Minibinder variants against the ribonuclease P protein component

A phenylalanine stands at the centre of this site on the ribonuclease P protein component from the Terrabacteria group, projecting from a helix beside a β-sheet, with arginines scattered around it. The binder is a 68-residue miniprotein that meets this surface with two helices and their neighbouring loops. All structures and binding effects here are a prediction model's judgement of the interface, and none is measured.

Target sequence: MLPAQVRPLSSAAAFRLAYREGRRLTGDVAVLYARPNGLPVTRFGISVRRSAGGAVRRNRVRRRVREAIRLEQDRVAGGFDVVLVPRLPAADARFTALREAVRDLLMQAGVVRGAGEGF

Starting binder: QSFPGDSPAEDQKQDEVFAGAILEVALEAAEAGKISKDELRDKIEEAVELSDADPELTAKARKILKSM

Here is the predicted structure of the unmutated complex.
């Protein structure tokens, strides 16, 4: 089954609402904002600070976070707008640590199907 | 298998859109008298760390900060 619940977030209004009204969770390697969106799908945005480095380094961070989301997407419930903002350590974190940090934030935000079901 | 929306143009747009959202929310709060000078300064810096694609909105926010 394709994970049809996951889409890119691109609407300015949706980013604004996630920031303004969303739950903000801070992890070691990323900050996550999450807000119920009333849709059958969950949409992800990734925003990388300029202090993370130049274009090449920032693109690498985006790819690593995007891959972490992709590998966790079967756990993701529909119905949320989510923005992930990597913190400075994300660029140098081992991929397994980054993926686990993303999973932990998604679980804390309640963006996963039946919290605890993934066991 | 690939996550939708992973083009360079979409990546830049996400940074620009999120930075704009931070500034818009902060300006609304400032105009309503619901944000301190320190908080507005922090929000401007947060947005600029993501993108400087909206220099006019950033300049408006800095002007309000200066007047506070």
């Amino acid at each position: 089954m394709l994970p049809a619940q996951v889409r890119p977030l691109s609407s300015a209004a949706a980013f604004r609402l996630a920031y303004r009204e969303g739950r903000r969770l801070t992890g070691d390697v990323a900050v996550l904002y999450a807000r119920p969106n009333g849709l059958p799908v969950t949409r992800f945005g990734i925003s990388v600070r300029r202090s993370a480095g130049g274009a090449v380094r920032r693109n690498r961070v985006r790819r690593r976070v995007r891959e972490a989301i992709r590998l966790e997407q079967d756990r993701v419930a529909g119905g949320f707008d989510v923005v992930l903002v990597p913190r400075l350590p994300a660029a140098d974190a081992r991929f397994t640590a980054l993926r686990e940090a993303v999973r932990d934030l998604l679980m804390q935000a309640g963006v996963v199907r039946g919290a605890g079901e993934g066991f | 298998q690939s996550f939708p929306g992973d083009s360079p143009a979409e990546d830049q747009k996400q940074d620009e859109v999120f930075a704009g959202a931070i500034l818009e929310v902060a300006l609304e709060a400032a105009e309503a008298g619901k944000i301190s000078k320190d908080e507005l300064r922090d929000k401007i810096e947060e947005a600029v760390e993501l993108s400087d694609a909206d220099p006019e909105l950033t300049a408006k926010a800095r002007k309000i900060l200066k007047s506070m």

Each mutant is built on the running best, initially the starting binder, and compared with it. All replacements are in the binder.

A21E reduces predicted binding. Ala21, on the binder's first helix, rests against target Arg16. Glutamate might seem a natural partner for arginine, but the mutant cannot be placed reliably on the target, perhaps because the longer side chain lacks room.

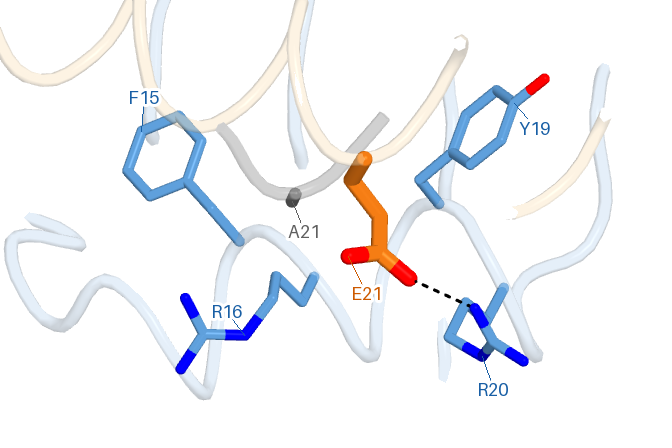
A21E near target Phe15, Arg16, Tyr19 and Arg20, with the old side chain in gray, the new in orange and target residues in blue. In every panel, a dashed line is a polar contact in that particular model; the text counts only contacts that most of the models share.

I22M leaves predicted binding about unchanged. Either side chain lies against target Tyr19, suggesting some latitude in hydrophobic shape. Elsewhere, binder Glu46 gains a salt bridge to target Arg49, and binder Lys43 loses its hydrogen bond to Tyr19. Isoleucine stays.

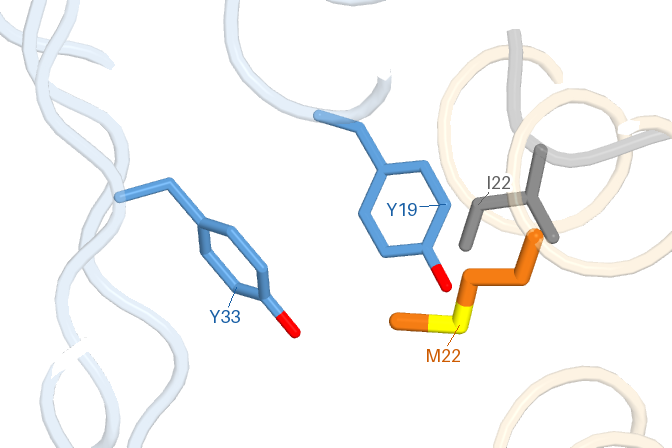
I22M beside target Tyr19 and Tyr33.

A21W with V48Y gives a predicted loss. Beforehand, the alanine touches target Arg16 and the valine's backbone hydrogen-bonds to target Arg50; afterwards, no dependable complex emerges. Either bulky ring could be responsible.

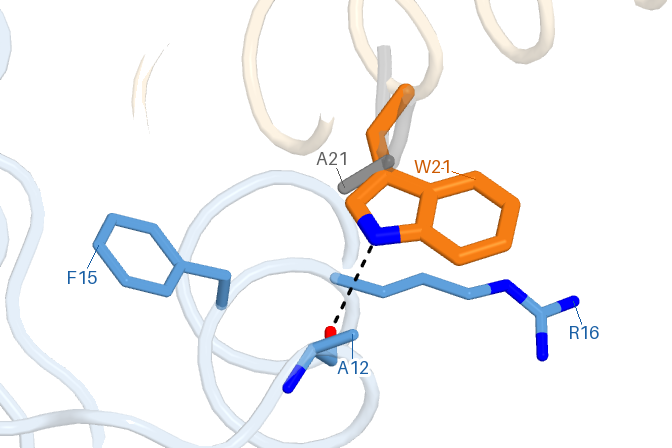
A21W with target Ala12, Phe15 and Arg16.

With V17L, predicted affinity is much higher, and this mutant becomes the running best. Valine on the first helix touches target Ala12 and Phe15, while leucine keeps both and reaches Ser10. Binder Gln14 also gains a hydrogen bond to the backbone of target Phe44. Leucine probably fills this nonpolar patch better, and it generally suits a helix better than β-branched valine.

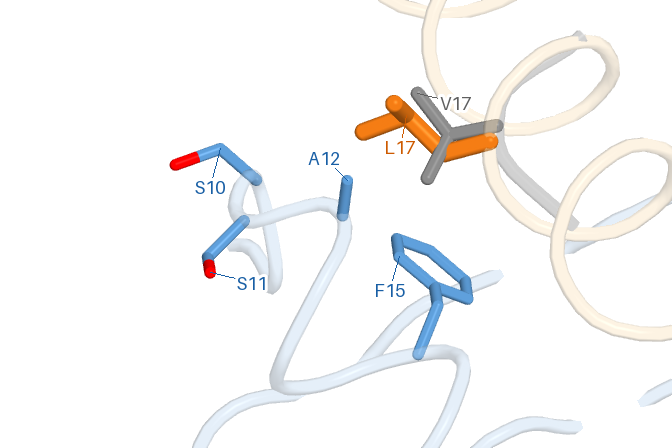
V17L among target Ser10, Ser11, Ala12 and Phe15.

F18Y with A21E is predicted to be very damaging. Binder Phe18 sits between the target's helix and sheet, surrounded by Phe15, Tyr19, Tyr33, Ser47, Val83 and Val85. The mutant has no trustworthy bound arrangement. An added hydroxyl may be hard to bury here, but A21E was already unfavorable alone, so tyrosine's share is unknown.

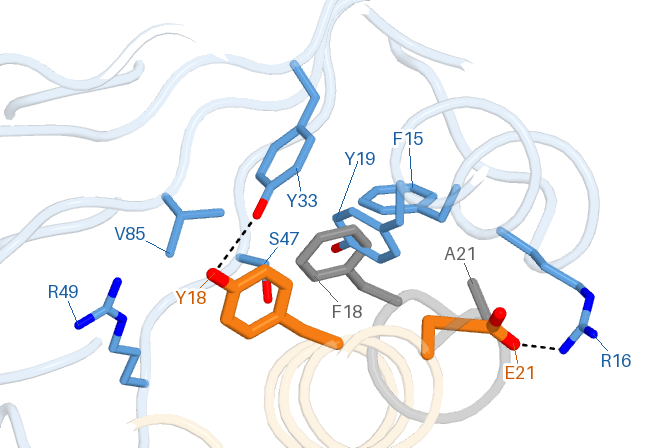
F18Y and A21E with target Phe15, Arg16, Tyr19, Tyr33, Ser47 and Val85.

L17E sharply reduces predicted binding. Glutamate still meets target Ala12 and Phe15, but the contact with target Ser10 goes, as does binder Gln14's bond to target Phe44. The position appears to need hydrophobic character as well as reach.

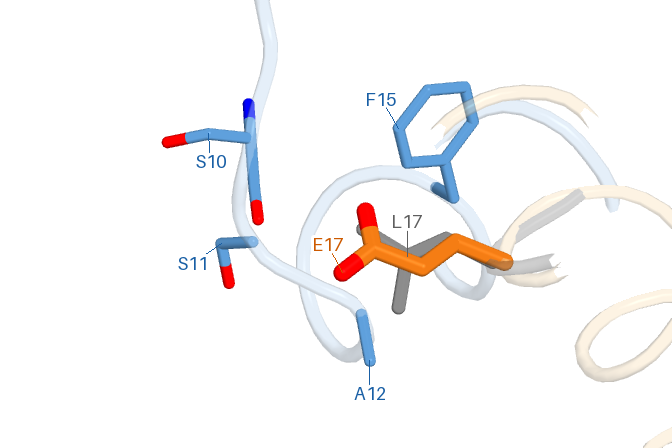
L17E among target Ser10, Ser11, Ala12 and Phe15.

D15V with E24D brings a large predicted loss. Binder Asp15 hydrogen-bonds to target Ser47 and the Val48 backbone and pairs with target Arg58 and Arg62, none of which a valine side chain can do. Further along the first helix, shortening Glu24 breaks its salt bridge to target Arg16. Both losses plausibly contribute.

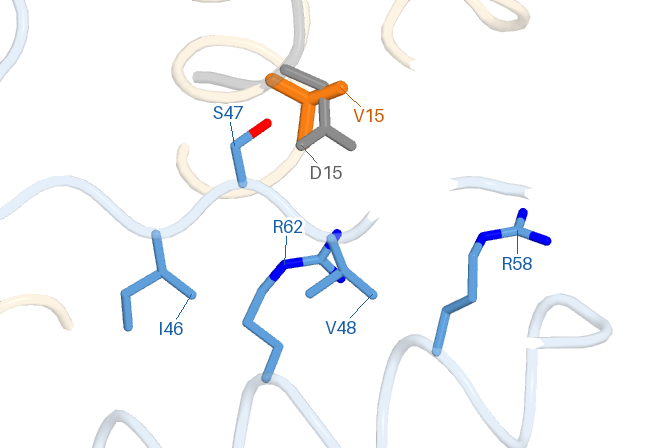
D15V facing target Ile46, Ser47, Val48, Arg58 and Arg62.

F3L is predicted to be tolerated, with no clear gain, so phenylalanine stays. In the binder's N-terminal loop, leucine retains contact with target Val6 and Arg66 and trades Phe44 for Arg70. An aromatic ring seems optional in this setting.

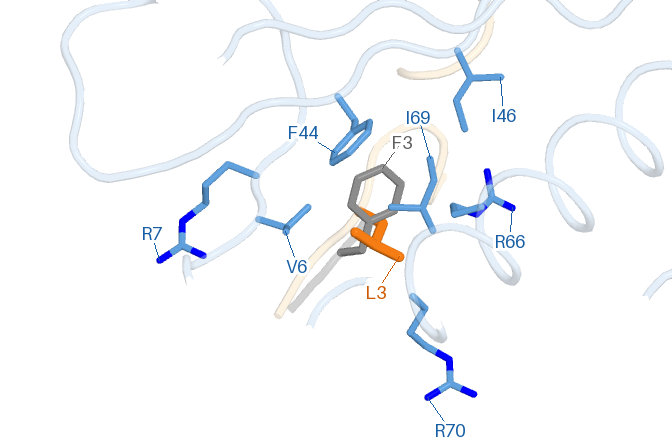
F3L near target Val6, Phe44, Arg66 and Arg70.

For D11A with L50G, predicted affinity is lower. Alanine still touches target Arg62 but gives up the salt bridge to Arg66. On the second helix, glycine removes the leucine that lay against target Ser47 and Arg49, and may loosen the helix too. The two effects cannot be separated.

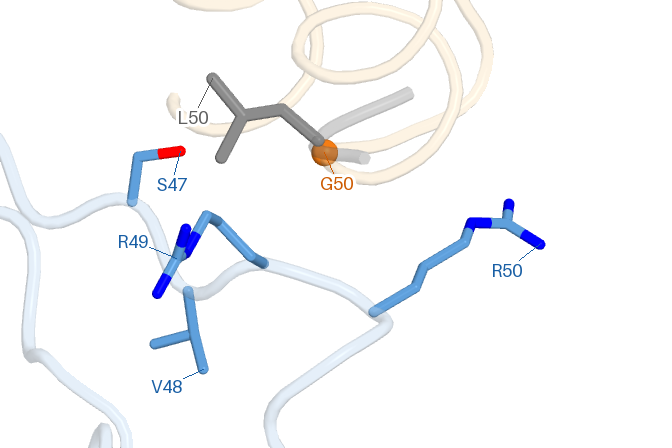
L50G beside target Ser47, Val48, Arg49 and Arg50.

P4F with D6L improves predicted binding, and both are carried forward. Proline touched only target Pro8, whereas phenylalanine lies against target Val6, Arg66, Ile69, Arg70 and Gln73. Binder Leu6 takes over the Pro8 contact at the cost of aspartate's salt bridge to Arg66, and binder Phe3 adds contacts with target Arg7, Pro8 and Ile69. The loop seems to rearrange and cover more nonpolar surface.

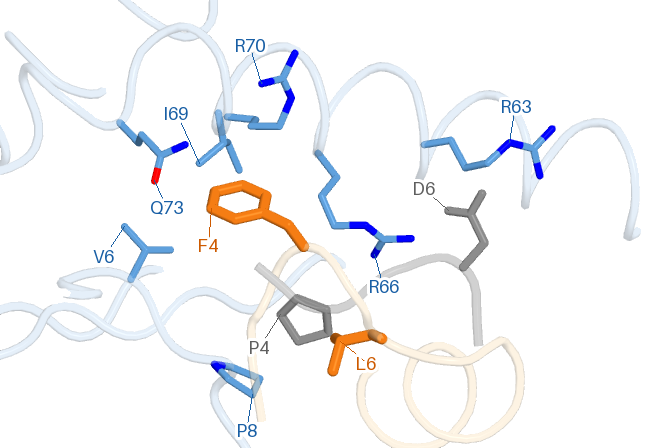
P4F and D6L with target Val6, Pro8, Arg66, Ile69, Arg70 and Gln73.

A21W, now alone, greatly lowers predicted affinity. Tryptophan touches the same target residues as alanine, Phe15 and Arg16, while binder Asp11 loses a salt bridge to target Arg62 and binder Gln14 loses contact with target Gly45. Bulk here may shift the whole first helix.

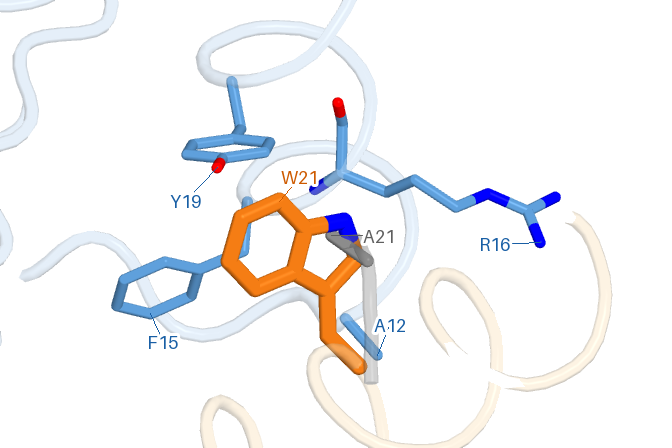
A21W against target Ala12, Phe15, Arg16 and Tyr19.

F18H with I22L produces a large predicted loss. Histidine hydrogen-bonds to target Tyr19 and Ser47 but no longer reaches Tyr33, Val83 or Val85. Leucine keeps isoleucine's contact with Tyr19, although binder Val25 and Lys43 lose theirs. Poorer filling of the pocket by a smaller, polar ring is a likely cause, though it is not isolated.

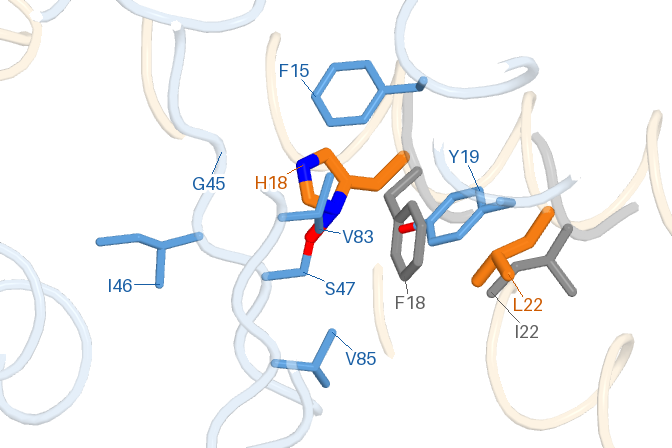
F18H and I22L with target Phe15, Tyr19, Ser47, Val83 and Val85.

E46F with E49D is predicted to be advantageous, and the pair joins the running best. On the second helix, Glu46 only grazed target Tyr19 and Tyr33, whereas phenylalanine settles against target Arg49 and Val85. Binder Asp49 keeps glutamate's hydrogen bonds to target Arg50 and Ser51, adding another to the Arg50 backbone and a salt bridge to target Arg49. The gain could come from the new packing, the better-placed carboxylate, or both.

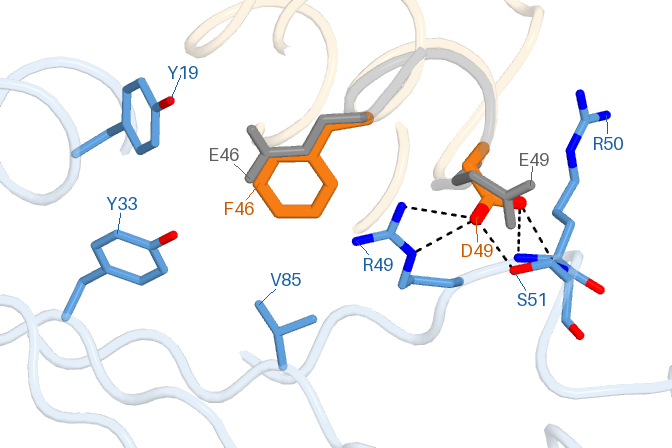
E46F and E49D with target Tyr19, Tyr33, Arg49, Arg50, Ser51 and Val85.

F4P with Q14S reduces predicted binding. Proline makes no lasting contact in place of the ring. Binder Gln14 reached the backbones of target Leu9, Phe44 and Ile46, while the shorter serine has only a bond from its own backbone to target Ser47. Either loss could explain the result.

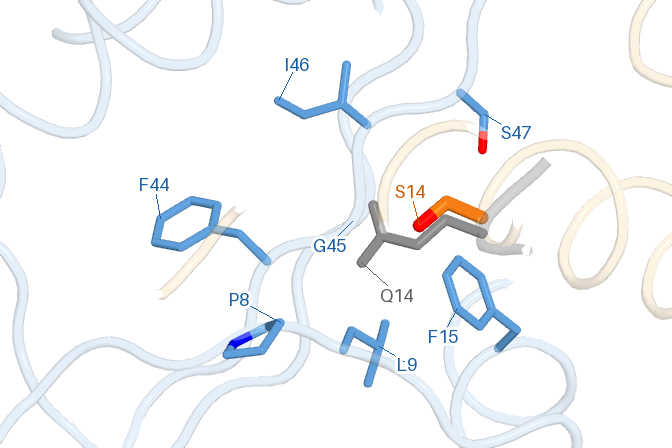
Q14S near target Leu9, Phe44, Ile46 and Ser47.

Predicted affinity is lower with D15E and S51V. Glutamate preserves the links to target Val48 and Arg62 but loses the hydrogen bond to Ser47, suggesting that length matters as well as charge. Binder Ser51 hardly met target Arg50, and valine makes no stable contact, though it might alter the loop's shape.

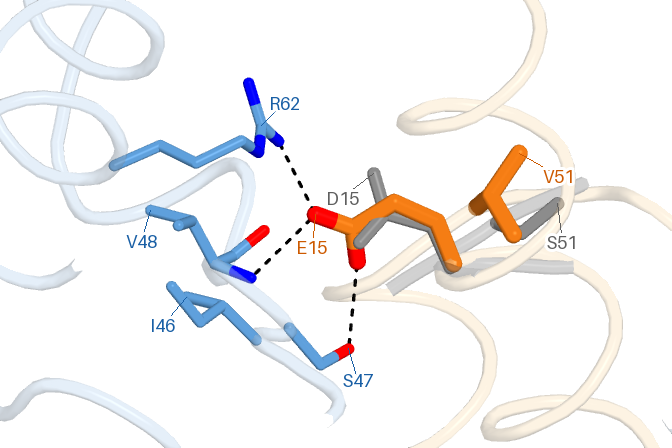
D15E and S51V, with target Ile46, Ser47, Val48 and Arg62.

F4Y with D49L is predicted to be damaging. Tyrosine keeps all of phenylalanine's neighbours and adds a hydrogen bond to target Gln73. Leucine retains only the backbone pairing with target Arg50, shedding the rest of aspartate's network. The contacts point toward D49L without proving it responsible.

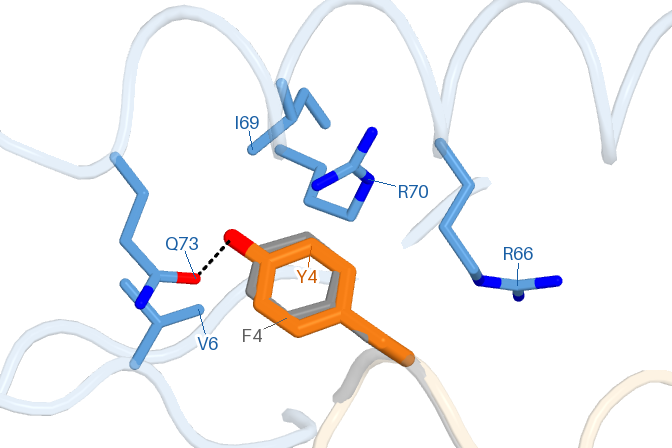
F4Y among target Val6, Arg66, Ile69, Arg70 and Gln73.

After D11F with D52T, predicted binding is essentially unchanged, and neither is kept. Phenylalanine exchanges salt bridges to target Arg62 and Arg66 for packing against those arginines and Ile46. Threonine loses the salt bridge to target Arg50. New packing may offset the lost charge pairs, or those pairs may contribute little.

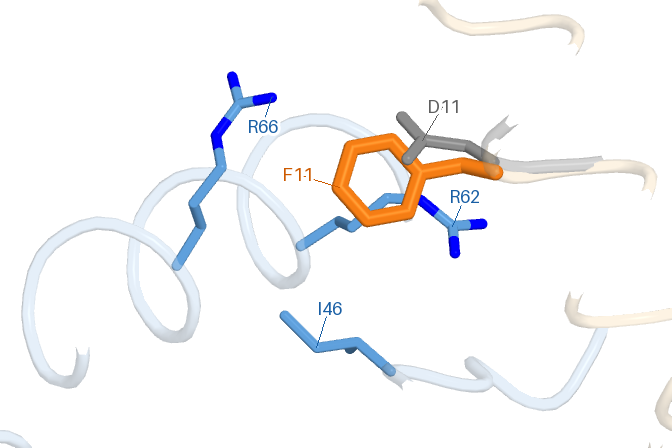
D11F beside target Ile46, Arg62 and Arg66.

L6V with A21F leads to much lower predicted affinity. Valine contacts target Arg66 instead of Pro8. Phenylalanine adds target Ala12 to alanine's partners, yet binder Gln14 and Asp15 lose their bonds to the backbones of target Phe44 and Val48. This again suggests a displaced first helix, although the loop replacement may contribute.

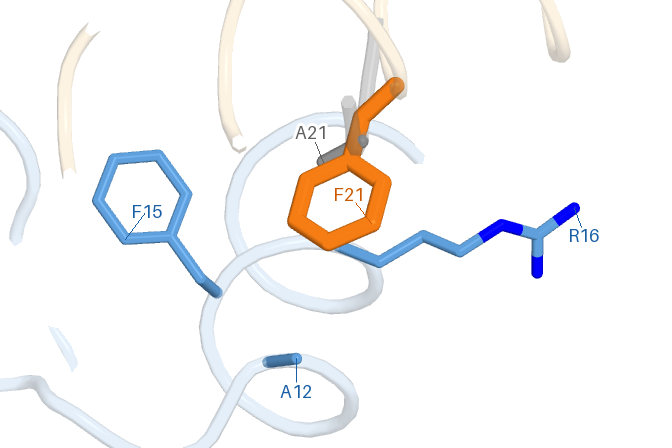
A21F against target Ala12, Phe15 and Arg16.

F4E with S51Y yields a predicted loss. Glutamate pairs with target Arg70 but abandons the rest of the ring's patch. Tyrosine, like serine, only brushes target Arg50, and binder Asp52 loses its salt bridge there. The new charge pair apparently cannot make up for these losses.

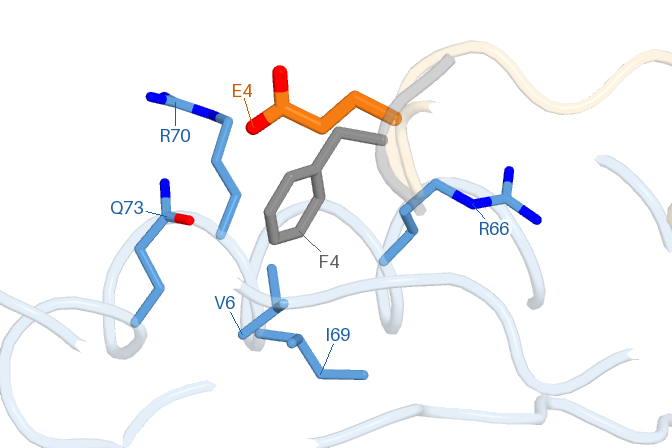
F4E among target Val6, Arg66, Ile69, Arg70 and Gln73.

The best design overall carries P4F, D6L, V17L, E46F and E49D. Its interface is modelled with confidence, and its predicted binding is greatly improved over the start.

Final binder: QSFFGLSPAEDQKQDELFAGAILEVALEAAEAGKISKDELRDKIEFAVDLSDADPELTAKARKILKSM

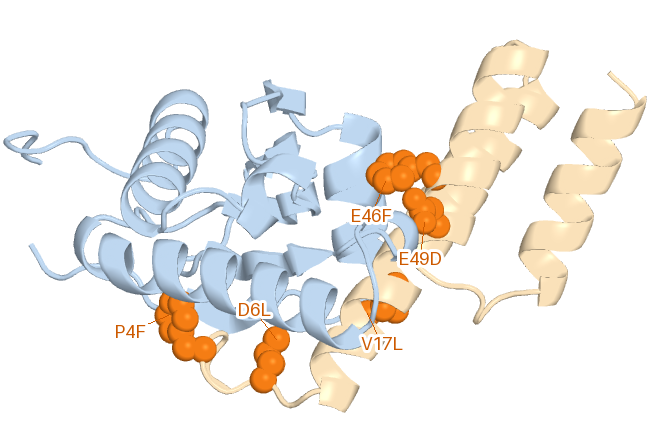
The final complex, with the target in pale blue, the binder in pale orange and side chains that differ from the start as orange spheres.

The predictions favor a first helix with leucine at 17, phenylalanine at 18 and a small alanine at 21, all gathered around target Phe15. Positions 17 and 21 have the firmest evidence, because single replacements test them. Beside this core, binder Gln14 and Asp15 appear to supply the right reach for hydrogen bonds to the target stretch from Phe44 to Val48.

On the flanks, where the support comes mostly from paired replacements, the predictions favor hydrophobic residues at binder positions 3, 4 and 6, especially a ring at 4 over target Val6 and Ile69. On the second helix they favor Phe46, Asp49 and Leu50 around target Arg49. Binder positions 3, 11, 22 and 52 allow some variation. The changes to avoid are larger residues at 21, an acid at 17, a polar ring at 18, and loss of the hydrogen bonding at 14, 15 or 49. Despite the target's many arginines, acids are favored where they fit a hydrogen-bond network, and disfavored where they displace close nonpolar packing.